Side-chain chemistry of a minibinder for CopG

The site on CopG, a protein from Cyanobacteriota, mixes charged side chains with nonpolar ones, and many of them lie in loops. A binder has to cover the greasy groups while compensating any polar group that it takes away from water. Here that task falls to a helical minibinder of 90 residues.

Target sequence: MTKARLIKKSTAMATMTIISSIAFSFNIPSYAHENHENHENKAITASVWDKSTVNYNGSKKITVYSSPSCGCCGQWISHMKKHGFEVTDIKTDDIEAIKRKNNLPPELASCHTAIINGYVMEGHIPANDIKRFLSQKPSNLKGLAVAGMPIGSPGMESDKIKQPFSVLSFNNKGNITVFNQYKNY

Starting binder sequence: MLSEEEIRADARDATAAAGNEGGLFLYKKFGYENREKYNEFMRILNEGSYRIIRDGDYDEMERKLKEFLGDESAEKIMKAVRETAEILLS

Every structure and every change in binding below comes from computation, with nothing measured at the bench. Each candidate is made from the working design, the best binder so far, and compared with it.

1. Could you tell me whether L88E, in binder helix 4, improves affinity for the target? No, predicted affinity drops sharply. L88 rests against target I161, and its backbone hydrogen-bonds to target K160. The glutamate variant cannot be placed reliably, so its contacts are unknown, but a charge is probably a poor substitute for leucine beside a nonpolar isoleucine. The starting binder remains the working design.

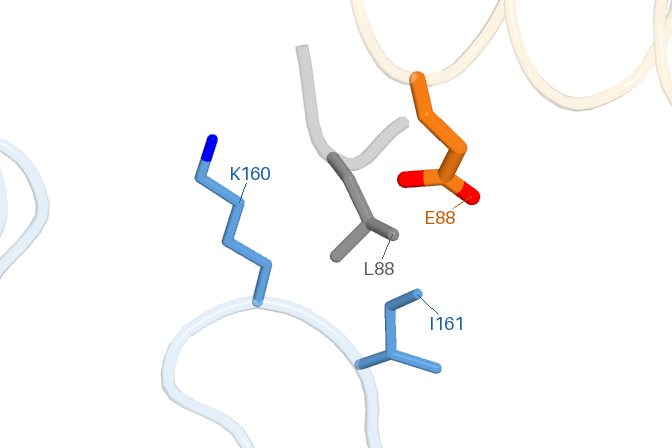
L88E laid onto the earlier pose near target K160 and I161, with the old side chain gray, the new one orange and target residues blue. Here and below, any dashes link polar atoms that lie close in one sampled model; the text follows the consensus of the predictions, so the two can differ.

2. Is a candidate with Y32Q, in a binder loop, and Y38F, in helix 2, expected to keep, gain or lose binding? It is likely to lose a great deal. Y32 lies against target K99, R100, P106 and A109, whereas Y38 only grazes target E96. No dependable pose emerges for the variant. Losing the well-surrounded ring at 32 seems the likelier cause, though the mutations are not tested separately. Neither is kept.

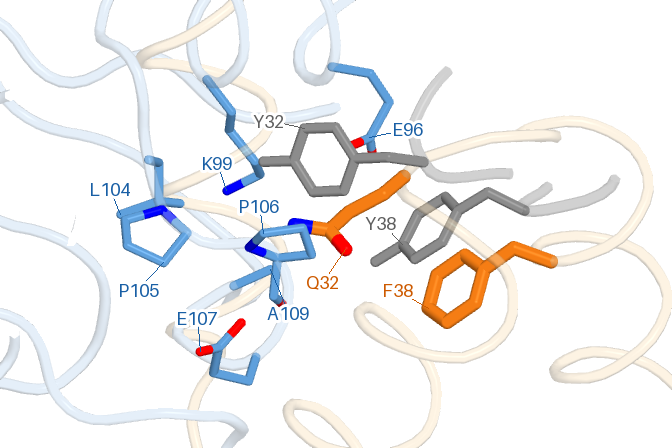
Y32Q and Y38F laid onto the earlier pose, with target E96, K99, P106 and A109.

3. How does A16R, in binder helix 1, rate for affinity: positive, negative or null? Negative, most likely. The alanine methyl group sits against target I151, and the placement of the arginine variant is uncertain. A long, charged side chain presumably fits badly at this close nonpolar contact, and A16 stays.

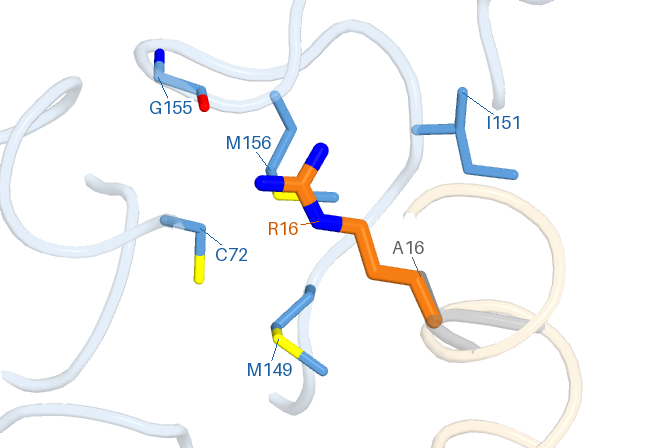
A16R laid onto the earlier pose, among target C72, M149, I151 and M156.

4. Does E6W, in binder helix 1, enhance affinity over the working design? No, the computed affinity is comparable. E6 skims target A4 and R5, while tryptophan leans on target K8. As the pose shifts, binder Y32 gains contacts with target E96 and the L104 backbone, and binder E33 forms a salt bridge with target R100. The added contacts bring no clear predicted benefit, and E6 is retained.

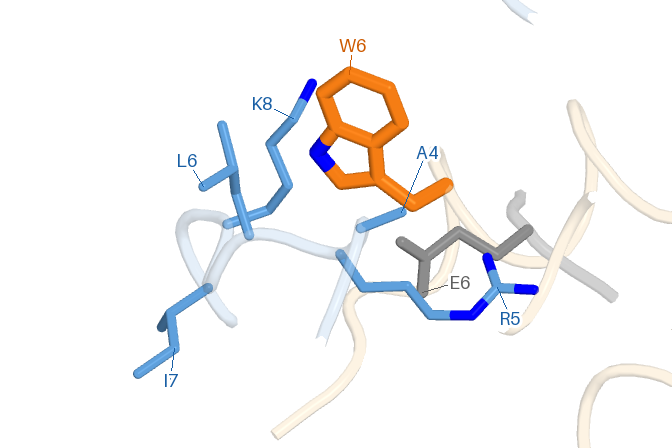
E6W beside the target stretch from A4 to K8.

5. Does D10Y, in binder helix 1, strengthen or weaken the complex? It is predicted to strengthen it greatly. D10 forms a salt bridge with target R5, whereas tyrosine merely brushes target K160. The binder moves, its R12 gaining a hydrogen bond to the target M156 backbone, its Y32 meeting target E96 and its E33 pairing with target R100. The benefit may come from this repositioning, since the ring itself touches so little. D10Y enters the working design.

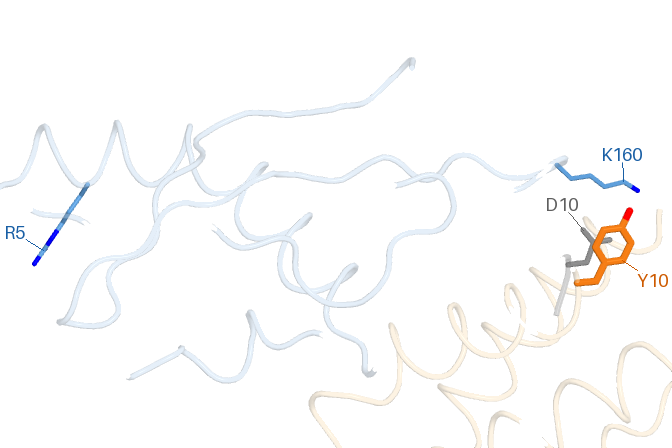
D10Y with target R5 and K160.

6. Would you say that N20L, in binder helix 1, improves affinity? No, modelled affinity falls steeply. N20 touches target A23 and hydrogen-bonds to the target M149 backbone. Leucine, in a shifted pose, makes only glancing contact with target T17, G148 and Q163. It is similar in size but has no amide, which suggests that polar bonding matters here. N20 stays.

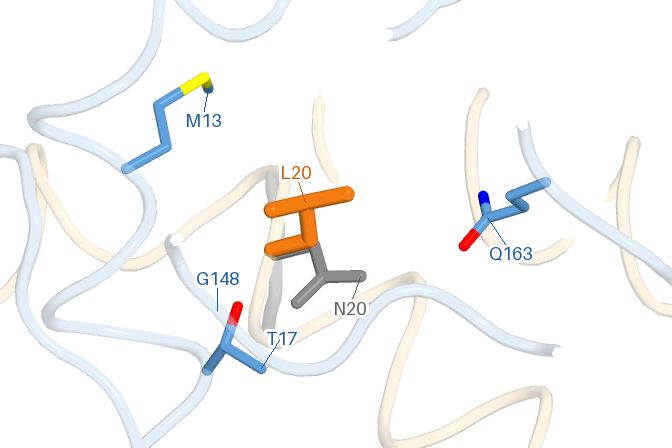
N20L near target M13, T17, G148 and Q163, with the old binder laid onto the new pose.

7. Should R35Y, in binder helix 2, be expected to keep, gain or lose binding? It is likely to lose binding. R35 lies along target D93 and D94 and hydrogen-bonds to the D93 backbone. Tyrosine meets target D93 and E96 without that bond. The pose also shifts, breaking the hydrogen bond from binder R12 to target M156 and the salt bridge from binder E33 to target R100. A rigid ring may sit awkwardly on this acidic patch, and the mutation is dropped.

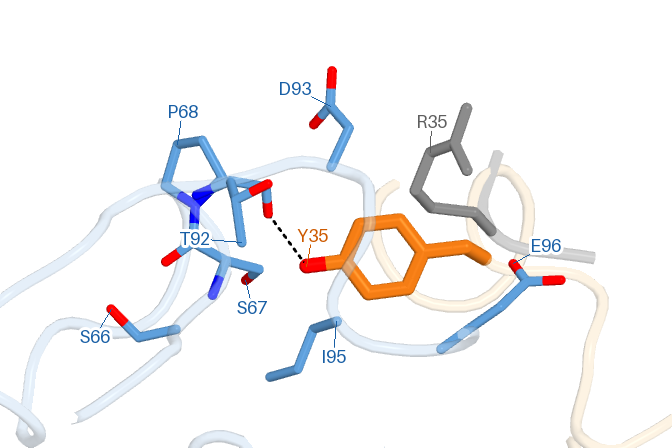
R35Y near target D93, I95 and E96, with the old binder laid onto the new pose.

8. Is R12K, in binder helix 1, positive, negative or null for affinity? Probably negative, by the prediction. R12 hydrogen-bonds to target Q75 and the backbone of M156 and E157, and also rests on M156. Lysine keeps only the bond to Q75. Both residues carry a positive charge, so the difference plausibly lies in arginine's flat guanidinium group, which can donate hydrogen bonds across a wider span. R12 stays.

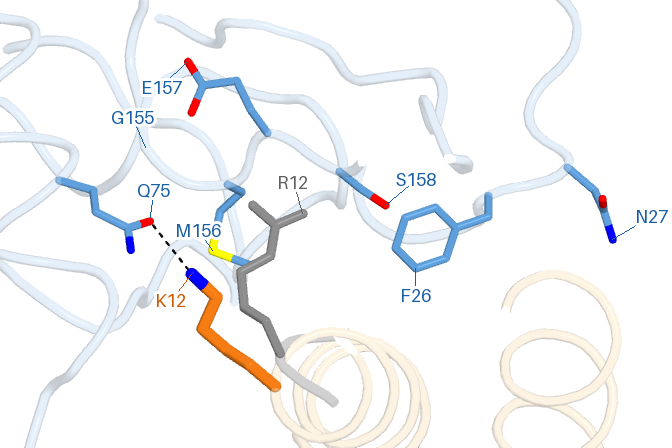
R12K with target Q75, M156, E157 and S158.

9. Does the Y27V candidate, altered in binder helix 1, show enhanced affinity? No, its predicted affinity is greatly diminished. Y27 presses on target F24 and A109, while valine finds no lasting contact. The binder shifts, and its R12 loses hold of target M156 and E157. Valine appears too short to span the gap that the ring fills, and Y27 is retained.

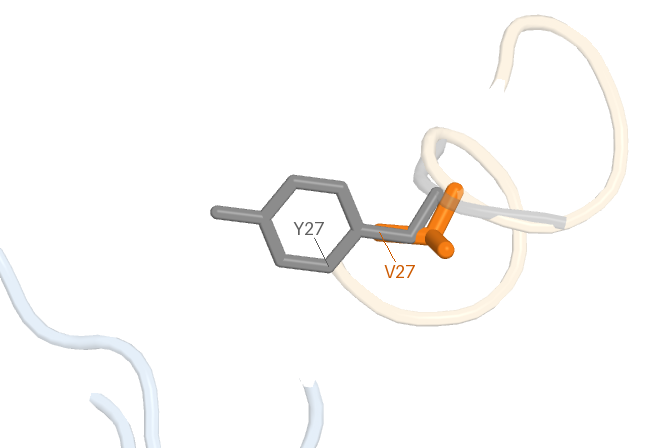
Y27V with the old binder laid onto the new pose and no target residue near enough to draw.

10. Is the complex stronger or weaker with N46S, in binder helix 2? It is computed to be weaker. Neither asparagine nor serine has a consistent target partner here, so local contacts do not explain the result. In the altered pose, binder Y27 no longer rests on target A109, nor binder R35 on target D93, which may point to an indirect effect. N46 stays.

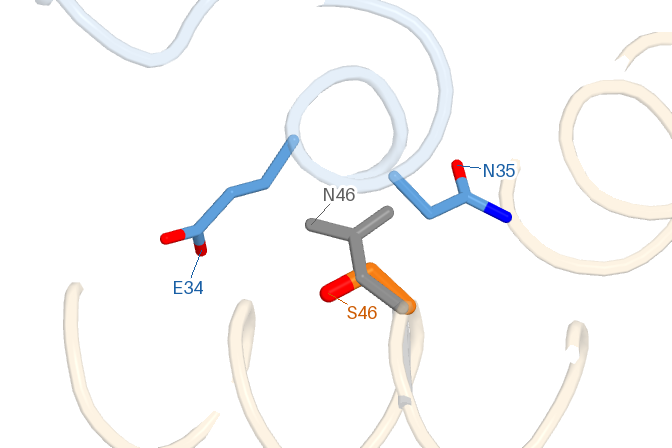
N46S near target E34 and N35, with the old binder laid onto the new pose.

11. Can you tell whether G23L, in binder helix 1, improves affinity? Yes, predicted affinity rises substantially. Glycine scarcely reaches target I22, A23 and F24, whereas leucine settles against target S110 and M149, apparently filling space with nonpolar surface. With the accompanying shift, binder L24 meets target E107 and binder Y27 hydrogen-bonds to target E96, although binder R12 lets go of target M156. G23L joins D10Y in the working design.

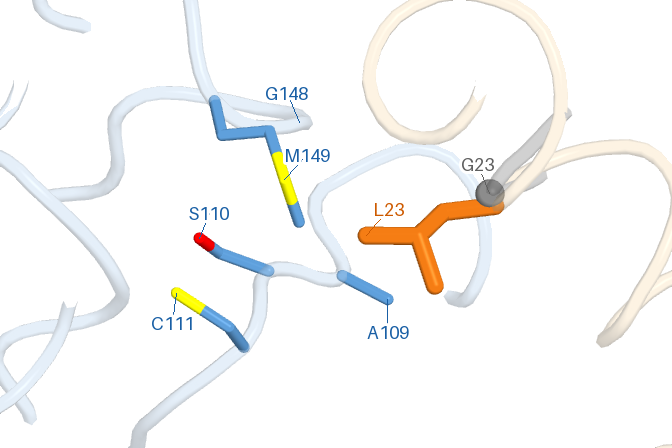
G23L near target A109, S110 and M149, with the old binder laid onto the new pose.

12. Is Y27Q, in binder helix 1, likely to keep, gain or lose binding? A large loss is expected. Y27 now hydrogen-bonds to target E96 and lies against E96, K99 and A109. Glutamine preserves the hydrogen bond but rests on target P106 instead, and binder L23 slips off target S110. Since the bond survives, the broad aromatic surface seems to be what counts, as the valine result also suggests. Y27 stays.

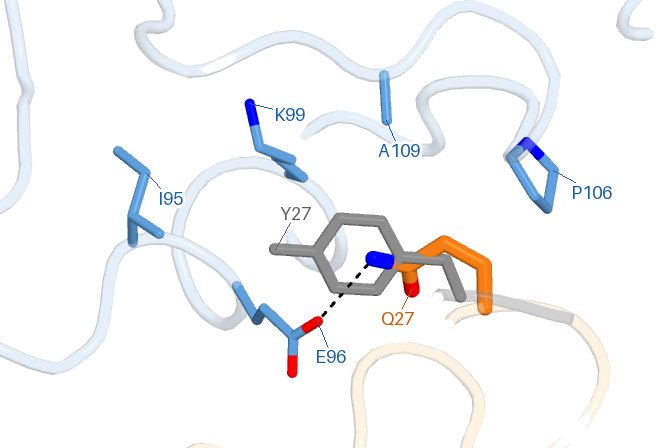
Y27Q with target E96, K99, P106 and A109.

13. How would you rate N20S, in binder helix 1, together with Y32V, in the loop: positive, negative or null? Strongly negative for predicted affinity. Serine retains the hydrogen bond to the target M149 backbone but gives up asparagine's snug contact with that residue. Y32 nestles among target E96, K99, R100 and L104, with hydrogen bonds to R100 and L104, while valine only skims E96 and R100. Either loss could contribute, and neither mutation is carried forward.

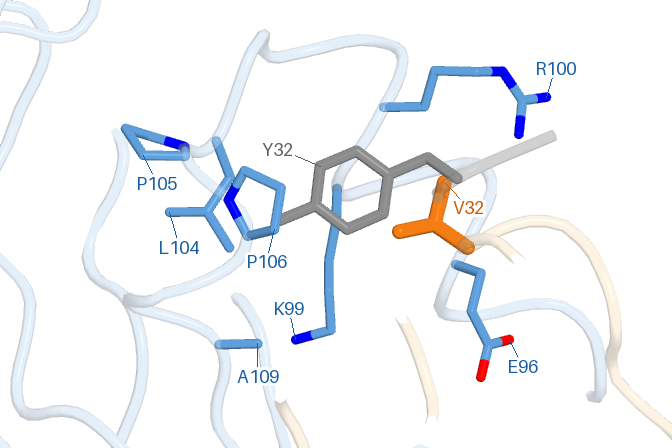
Y32V with target E96, K99, R100 and L104.

14. Does R35S, in binder helix 2, give higher affinity than the working design? Yes, modelled affinity is enhanced. At this stage R35 forms a salt bridge with target D94, and serine stays in contact with D94 without that charge pairing. The contacts alone do not explain the gain. One possibility is that a small polar residue suits this spot, costing less to hold still than arginine and needing less room than tyrosine. R35S is adopted.

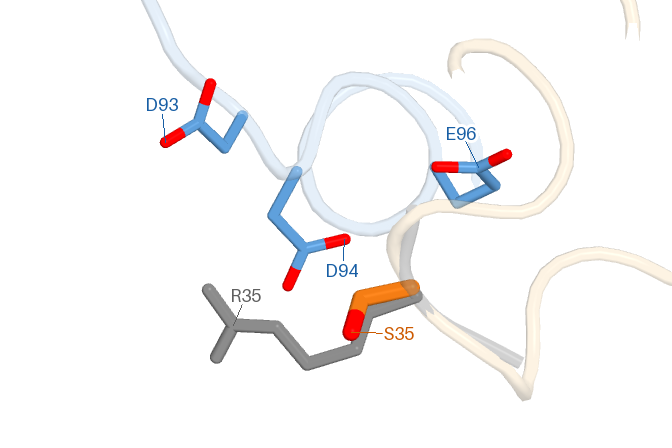
R35S with target D93, D94 and E96.

15. Do E4D and L26F, both in binder helix 1, strengthen or weaken the complex? They are predicted to do neither. These positions have no persistent contact with the target before or after. The pose shifts, and binder Y38 gains contact with target E96 while binder E36 and K37 lose backbone hydrogen bonds to it and binder A16 leaves target I151. The changes may roughly cancel, and the working design is unchanged.

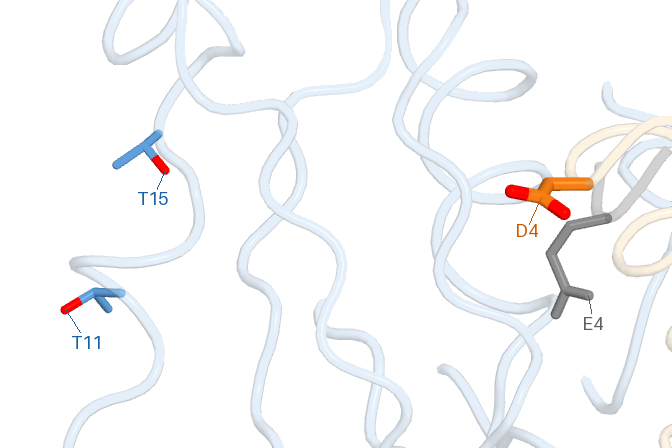
E4D with target T11 and T15.

16. Could you say whether D13M with A16V, both in binder helix 1, improves affinity? No, computed affinity drops heavily. D13 sits against target I151 and hydrogen-bonds to target S158. Methionine loses that bond and hardly engages target I151, M156 and E157. At 16, valine trades alanine's contact with target I151 for M149 and M156 as the binder shifts. The missing bond, the added bulk or both may be responsible, and both mutations are set aside.

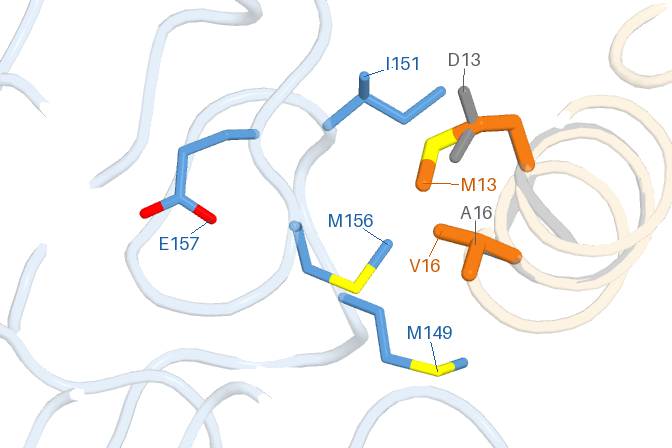
D13M and A16V near target M149, I151, M156 and E157, with the old binder laid onto the new pose.

17. Would you expect G19F, in binder helix 1, to keep, gain or lose binding? It is predicted to lose a great deal. Neither glycine nor phenylalanine holds a steady contact with the target, and the binder adopts a different pose. The ring may disfavor the previous arrangement, but the contacts do not show how. The working design stays as it is.

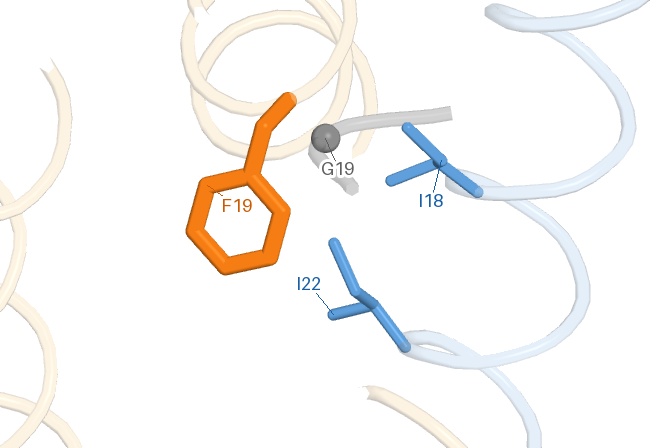
G19F near target I18 and I22, with the old binder laid onto the new pose.

18. Is G19F combined with E33G, in the binder loop, positive, negative or null for affinity? Positive, according to the prediction. Where glycine has no partner, F19 now lies against target S110, G148 and M149. Position 33 stays peripheral, with glutamate brushing target R100 and glycine brushing E96 and R100. Binder R12 gains target C72 and binder Y27 gains target P106, while binder L23 moves from target S110 to A109. Since G19F alone fares so poorly, E33G makes the difference, perhaps by loosening the loop enough for the ring to settle. E33G is not tested by itself, and the two are kept together.

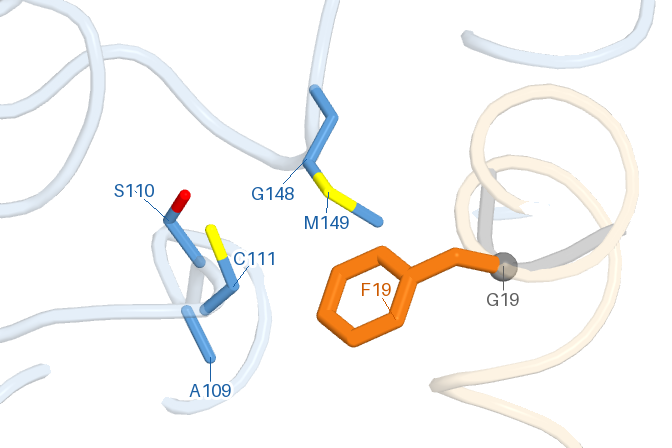
G19F near target S110, G148 and M149, with the old binder laid onto the new pose.

The best design overall carries D10Y, G19F, G23L, E33G and R35S. It is predicted to bind far better than the starting binder, and its interface is modelled with confidence.

Final binder sequence: MLSEEEIRAYARDATAAAFNEGLLFLYKKFGYGNSEKYNEFMRILNEGSYRIIRDGDYDEMERKLKEFLGDESAEKIMKAVRETAEILLS

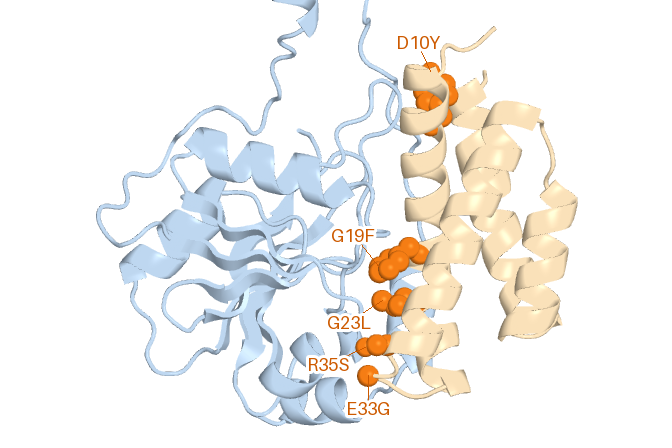
The whole final complex, with the target pale blue, the binder pale orange and the side chains that differ from the start as orange spheres.

The predictions favor a binder whose helix 1 combines nonpolar bulk with well-placed hydrogen bonds. The bulk comes from leucine at 23 and tyrosine at 27, which together cover target E96, P106 and A109. Phenylalanine at 19 extends that cover to target S110, G148 and M149, but is favored only alongside glycine at 33. Arginine at 12 and asparagine at 20 bond to the target backbone at M156, E157 and M149. Position 16 appears best kept small beside target I151, and tyrosine is preferred to aspartate at 10, although its direct contacts do not show why.

Beyond that helix, the predictions favor a small polar serine at 35 against target D94, leucine at 88 against target I161, and asparagine at 46, which reaches the target S69 backbone in the final model. Binder D13, bonded to target S158, and binder Y32, set among target K99, R100, L104 and P106, also look worth keeping, though the evidence for each comes from paired mutations. The changes to avoid are charges at the nonpolar contacts of 16 and 88, loss of the ring at 27, a ring at 35, and substitutes at 12 or 20 that match charge or size but give up hydrogen bonds to the target backbone.